# Side-chain edits in a nanobody modelled against Thermogladius riboflavin kinase

The target was riboflavin kinase from Thermogladius, with this sequence: MIALTGRVVSGLGEGALYVDLYRVFFIKYLEIDPFPGTLNIEVDNPVYVSEVLGMINPVRIPPPRPGLGGVLAYPGLIHNLRVYVVRPEKTNHPPRIVEIVSERYLRGYLRLKDGDPVTVVLLA

The starting binder was a nanobody (VHH): QVQLQESGGGLVQAGGSLRLSCAASGITSSDYTLAWYRQTPGKQRERIAIILNSGTTFYVDSVKGRFTISRDDAKNTMYLQMNSLIPEDTAVYYCNLSINREYYREEFWGRGTQVTVSS

Predicted structure:
Amino acid sequence: MIALTGRVVSGLGEGALYVDLYRVFFIKYLEIDPFPGTLNIEVDNPVYVSEVLGMINPVRIPPPRPGLGGVLAYPGLIHNLRVYVVRPEKTNHPPRIVEIVSERYLRGYLRLKDGDPVTVVLLA
Amino acid sequence: QVQLQESGGGLVQAGGSLRLSCAASGITSSDYTLAWYRQTPGKQRERIAIILNSGTTFYVDSVKGRFTISRDDAKNTMYLQMNSLIPEDTAVYYCNLSINREYYREEFWGRGTQVTVSS
Repeated sequence: MIALTGRVVSGLGEGALYVDLYRVFFIKYLEIDPFPGTLNIEVDNPVYVSEVLGMINPVRIPPPRPGLGGVLAYPGLIHNLRVYVVRPEKTNHPPRIVEIVSERYLRGYLRLKDGDPVTVVLLA
Repeated sequence: QVQLQESGGGLVQAGGSLRLSCAASGITSSDYTLAWYRQTPGKQRERIAIILNSGTTFYVDSVKGRFTISRDDAKNTMYLQMNSLIPEDTAVYYCNLSINREYYREEFWGRGTQVTVSS
């Protein structure tokens, strides 16, 4: 069982715009209609997170239009909720912030506040 | 407020066709998503087809090429054309309308219509 743990952090509201830009491809490639927004968690060890994700075969989402990048999506669970950890396909550094998409508004549905711990169980 | 009513279900032989309809009333948003789900006893509801406000459609693999979702906004009605039916398609079929609000997805469901495919 492979899992990632981090603490909830606030974003700048850009997650909703990001998810909306990729919505059609999230439906096509992930078979979810995502809620427009991301749950963002800050991790203690981004190098370890990148190594763990490297052991999992992601769903590869091609760029939806010129000027946008491809996305790697890693299926997971928070409790019993299906989620995807999403990352840019081309990244120079392990990210400290892990972005999570779902059909649910995860902060509201799970009653999460900034600083709360969250564990994502990754599906291999 | 938003109310959905399915019709067109029934008993059909394998290889046959059915057309499901979903009549909607009380819609107050211009941007909403329509979908068909199905459920067999003891299993979770599965979304099998979705149609976006743009008219873009998606299907799960098990129904691709056999089922077609469409919408007629003049009649506030959504359809599911089901061709080449197999016994595994036996289920209760539900229509779903969803509206993304700032902090939640508002969803509305019909009562369901039974489809039974005999071999």

Residues are numbered sequentially along each chain, not by an antibody scheme. All structures and binding outcomes were predicted by computer, and none was measured.

The site combined a helical surface of the target, including R23, V24, I27 and K28, with loops spanning E31 to P36 and the region around E103. In the starting model, the binder's CDR2 lay against the helix and CDR3 against the loops. The binder's T33 in CDR1 hydrogen-bonded to target R23, and its framework R47 formed a salt bridge with target E103. Each trial was built on, and compared with, the best design so far, called the reference.

## E102->I

The binder's E102, in CDR3, only grazed target F35. For the E102->I variant, predicted binding deteriorated sharply, and the edit was discarded. No reliable pose emerged. So slight a contact did not explain the loss, although the glutamate may have supported the loop's shape or charge balance.

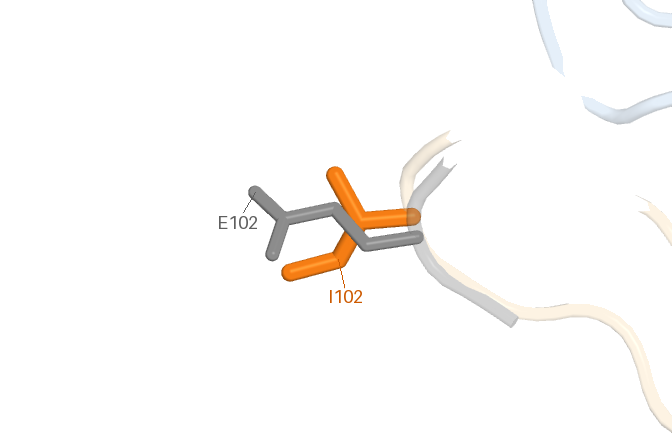
E102->I is shown with no target residue near enough to draw; close-ups colour the old side chain gray, the new one orange and target residues blue. In every panel, a dashed line is a polar contact in that particular model; the text counts only contacts that most of the models share.

## T56->D + Y104->G

The binder's T56, in CDR2, had no stable contact, and its Y104, in CDR3, brushed target F35 and Y105. The double mutant was expected to bind more avidly than the reference, and replaced it. D56 lightly touched target V24, while G104 kept the tyrosine's marginal contacts. The ring thus seemed dispensable, but the gain could not be assigned to either the added charge or the more flexible loop.

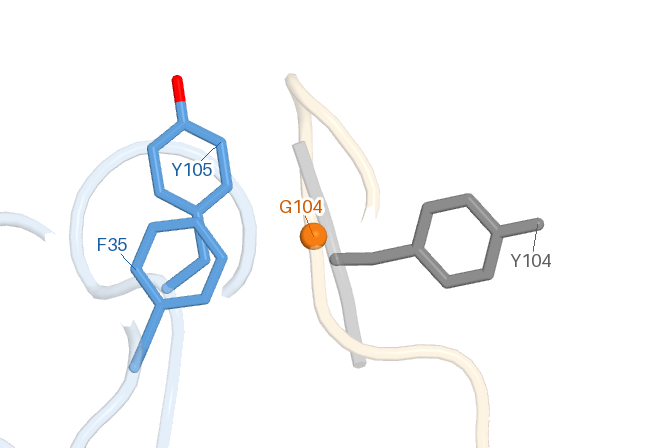
Y104->G is shown beside target F35 and Y105.

## S54->D

The binder's S54, in CDR2, made no consistent contact with the target. S54->D rendered the binder far less sticky in the prediction and was not kept. The complex could not be placed with confidence, and no lost contact accounted for this. A second carboxylate so near the binder's D56 may have been unfavorable in this setting.

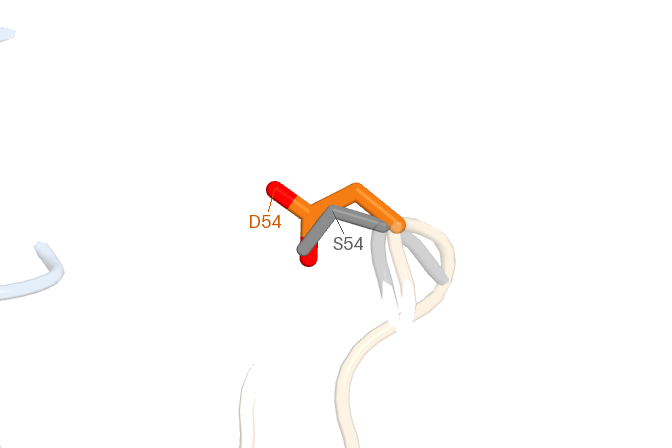
S54->D is overlaid on the reference pose, with no target residue near enough to draw.

## S98->T + N100->D

In the binder's CDR3, S98 had no lasting contact and N100 rested against target P36. Together, the edits left the predicted interaction essentially alone, and the reference stood. T98 found no partner, while D100, similar in shape to asparagine, still lay against P36. Elsewhere, the binder's F58 lost its contact with target K28, and its R105 lost both packing and a salt bridge with target D33, at no evident net cost.

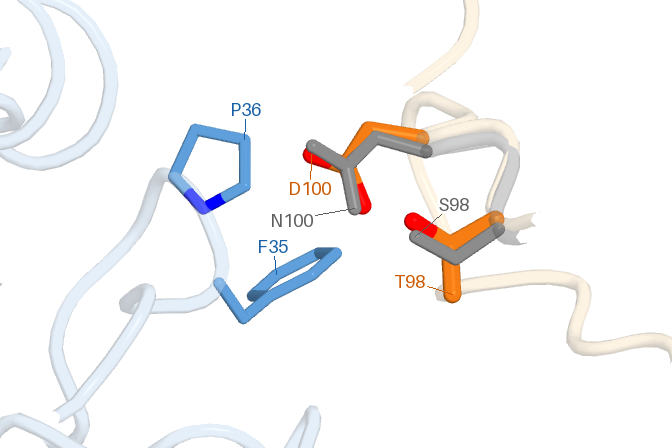
S98->T + N100->D is shown with target F35 and P36.

## G104->R

The binder's G104 lay at the fringe of target F35 and Y105. For the G104->R variant, binding probably persisted about unchanged, so glycine was retained. Arginine made the same faint contacts as glycine and tyrosine had, suggesting that side chains here pointed largely away from the target.

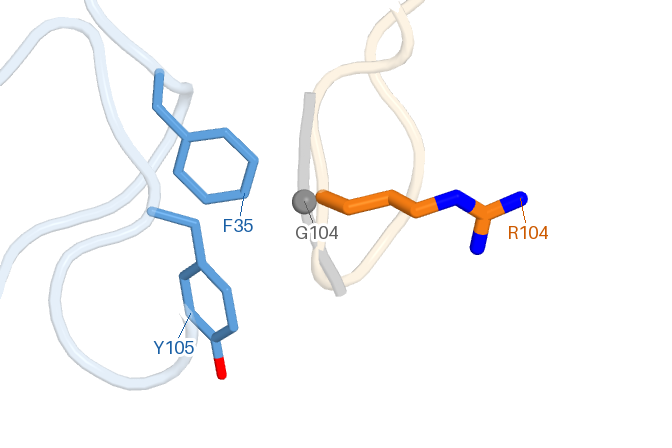
G104->R is shown beside target F35 and Y105.

## L52->N + R105->H

The binder's L52, in CDR2, packed against target R23 and I27. Its R105, in CDR3, sat near the like charge of target R23, but formed a salt bridge with target D33 and hydrogen bonds to the backbone of D33, P34 and E103. The double mutant was predicted to bind far less avidly than the reference and was rejected. It had no dependable pose. Histidine probably lacked the reach and charge to sustain arginine's network, and asparagine was a poor partner for a hydrophobic patch; either could have sufficed.

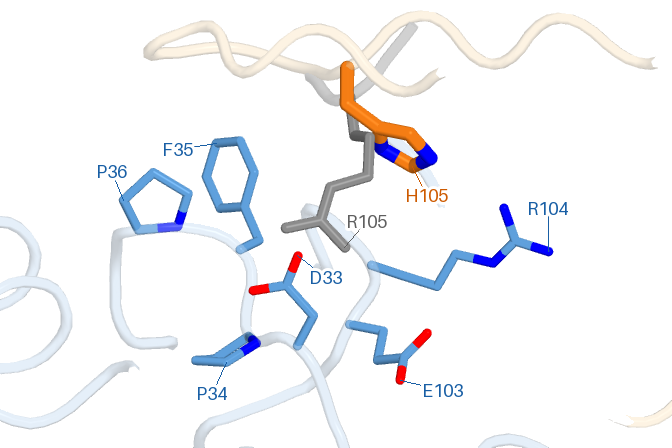
R105->H is overlaid on the reference pose among target D33, P34, F35, P36, E103 and R104.

## T33->D + R101->P

The binder's T33 hydrogen-bonded to target R23, and its R101, in CDR3, barely reached target F35. The pair rendered the modelled binder much less sticky and was dropped. No convincing complex formed. Aspartate might have paired with R23, but it also brought negative charge toward target D33, while proline may have distorted CDR3. The two effects were not separated.

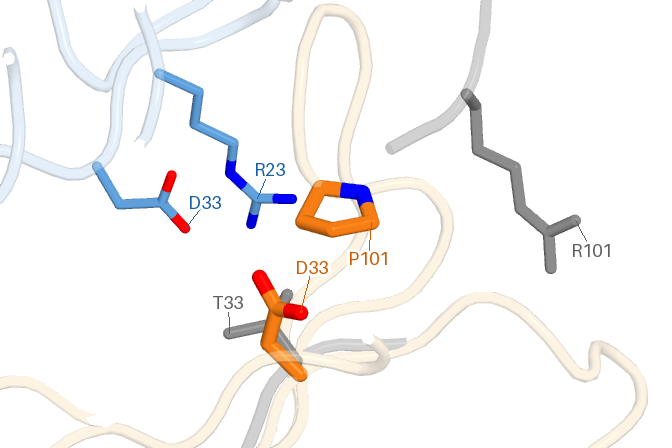
T33->D + R101->P is overlaid on the reference pose near target R23 and D33.

## N100->Y + Y103->R

The binder's N100 lay against target P36, and its Y103, also in CDR3, skimmed target Y105. These edits greatly weakened the predicted interaction, and neither was kept. The pose became uncertain. Tyrosine may have been too bulky where asparagine and aspartate had fitted, or arginine may have replaced a useful ring at binder position 103.

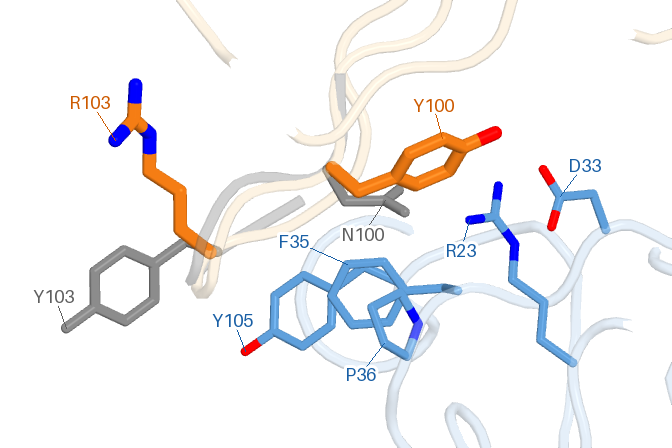
N100->Y + Y103->R is overlaid on the reference pose with target R23, D33, F35, P36 and Y105.

## Y103->I + G104->A

Both binder residues lightly touched target Y105, and G104 also grazed target F35. For this variant, computed binding deteriorated severely, leaving the reference in place. No credible pose was found, which such weak contacts did little to explain. Since binder position 104 had accepted tyrosine and arginine, the branched isoleucine at 103 was the likelier cause, though it was not tested alone.

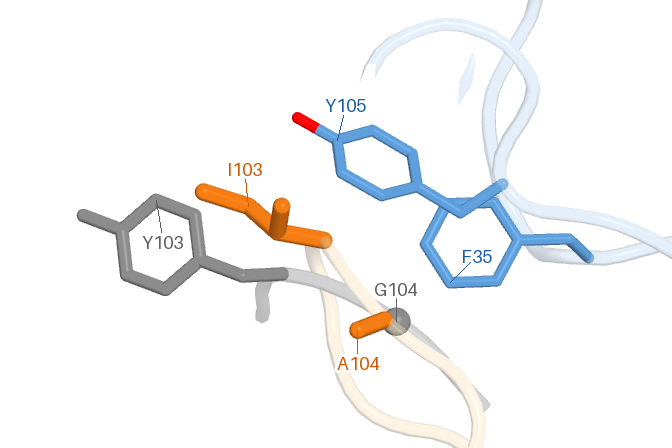
Y103->I + G104->A is overlaid on the reference pose beside target F35 and Y105.

## F58->V + N100->F

The binder's F58, in CDR2, covered target V24, I27 and K28, while its N100 met target P36. The mutant was expected to bind much less avidly than the reference and was set aside. Its position on the target was unresolved. Valine probably could not span the helical surface as phenylalanine had, and a ring at binder position 100 may again have crowded the interface.

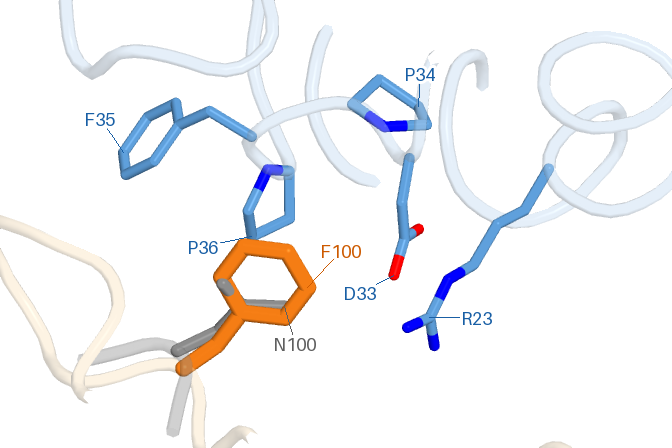
N100->F is shown with target R23, D33, P34, F35 and P36.

## L52->N + E102->R

The binder's L52 rested on target R23 and I27, and its E102 brushed target F35. The combination made the binder far less sticky in the model and was not carried forward. It gave no trustworthy pose. Both edits echoed earlier losses, one putting a polar group against target I27 and the other removing the glutamate, so neither could be singled out.

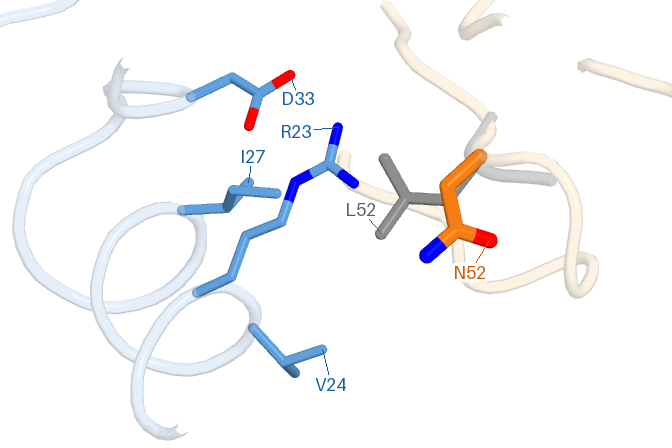
L52->N is overlaid on the reference pose near target R23, V24, I27 and D33.

## Y59->H + Y103->H

The binder's Y59, in CDR2, had no persistent contact, and its Y103 only just met target Y105. The two edits strengthened the predicted interaction and defined a new reference. H59 remained out of contact, whereas H103 both packed against and hydrogen-bonded to target Y105. A compact polar ring plausibly suited that tyrosine better than the other side chains tried, although an indirect contribution from H59 could not be excluded.

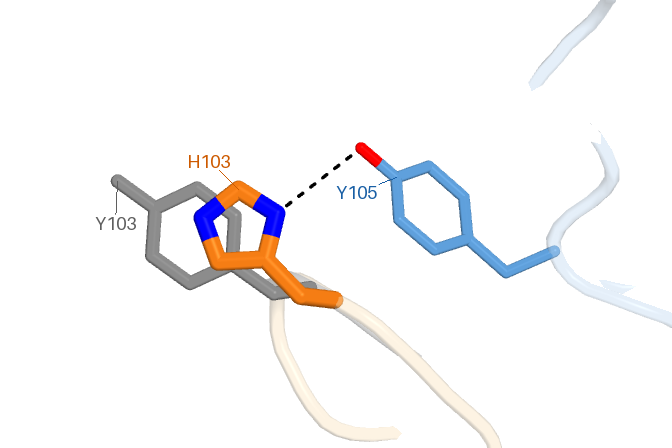
Y103->H is shown beside target Y105.

## S54->D + S98->T

Neither binder serine, in CDR2 or CDR3, was in steady contact with the target. For the double variant, binding probably improved, and it became the reference. The pose shifted, so that the binder's D54 and D56 both formed salt bridges with target K28, and its T98 packed against target R23. Binder I50 moved from target D33 to I27, binder L52 exchanged target R23 for K28, and binder F58 left target V24.

S54->D alone had been strongly unfavorable, and S98->T had been part of a neutral pair. Their combination, or the two histidines acquired since, may have permitted a pose in which a lysine compensated the neighboring carboxylates.

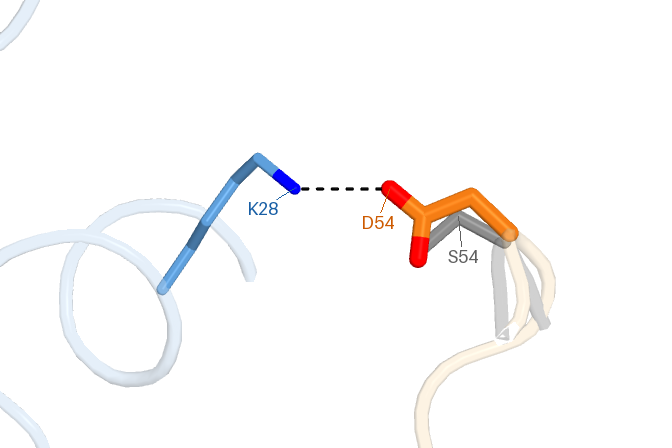
S54->D is shown with target K28, the previous binder being overlaid on the variant's pose.

## T98->K + G104->E

In the shifted pose, the binder's T98 lay against target R23, and the backbone of its G104 hydrogen-bonded to target D20. The mutant was predicted to bind far less avidly than the reference, and both edits were abandoned. No pose was well supported. Each edit plausibly brought like charges together, lysine beside R23 and glutamate beside D20.

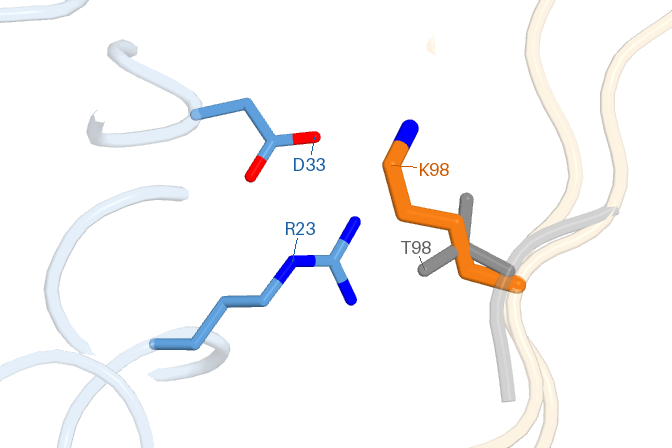
T98->K is overlaid on the reference pose near target R23 and D33.

## N100->V

The binder's N100 now hydrogen-bonded to target R23. N100->V rendered the binder stickier in the prediction and was adopted. Valine packed against target D20; the binder's framework Q44 also gained contact with target Y109, while its R105 no longer packed against target R23. A compact side chain apparently fitted the helix well enough to outweigh the lost hydrogen bond.

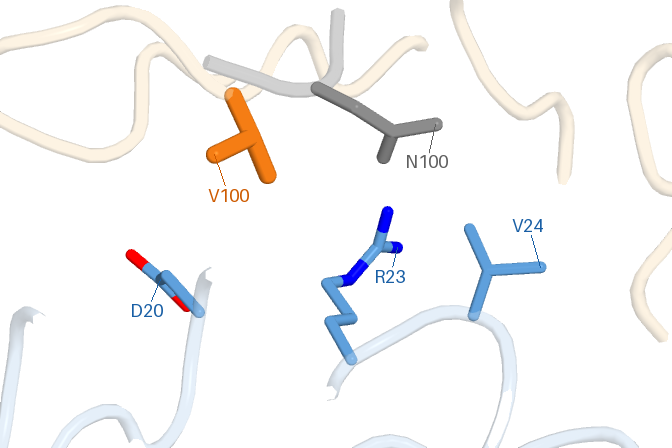
N100->V is shown with target D20, R23 and V24.

## The resulting design

The best design carried S54->D + T56->D + Y59->H + S98->T + N100->V + Y103->H + Y104->G. It had a confidently modelled interface and was predicted to bind far better than the starting nanobody.

Its sequence was: QVQLQESGGGLVQAGGSLRLSCAASGITSSDYTLAWYRQTPGKQRERIAIILNDGDTFHVDSVKGRFTISRDDAKNTMYLQMNSLIPEDTAVYYCNLTIVREHGREEFWGRGTQVTVSS

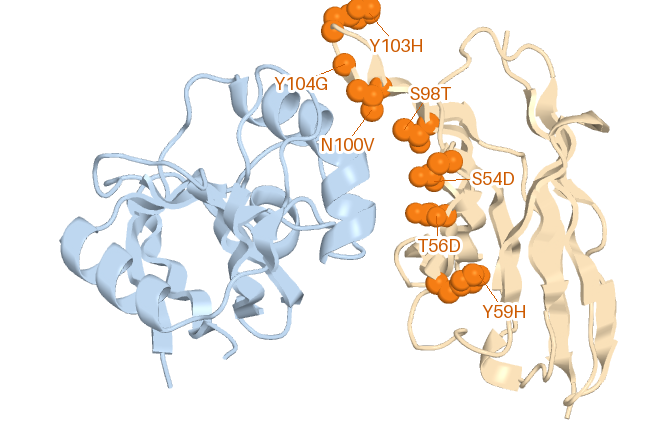
The final complex is shown with the target in pale blue, the binder in pale orange and side chains that differ from the start as orange spheres.

## What the target favored

On the target's helix, the predictions favored hydrophobic cover for I27, supplied by the binder's I50, L52 and F58, and acidic partners for K28, supplied by its D54 and D56. The benefit of D54 appeared to depend on the surrounding sequence and pose. Small, uncharged binder residues suited the rest of the helix, with T33 and T98 against target R23 and V100 against target D20.

The target's acidic residues favored long, basic side chains. Binder R105 bridged target D20 and D33 and hydrogen-bonded to the backbone of P34, while framework R47 and K64 paired with target E103 and E31, respectively. Binder Q44 added a hydrogen bond to target R104. Histidine was favored at binder position 103, although its contact with target Y105 was not among those of the final interface.

The predictions argued against replacing the binder's E102, despite its scant contact. Less certainly, because these edits came in pairs, they disfavored a polar residue at binder position 52, a smaller one at 58, aromatic bulk at 100, aspartate at 33, proline at 101, arginine or isoleucine at 103, loss of R105, and new like charges beside target R23 or D20.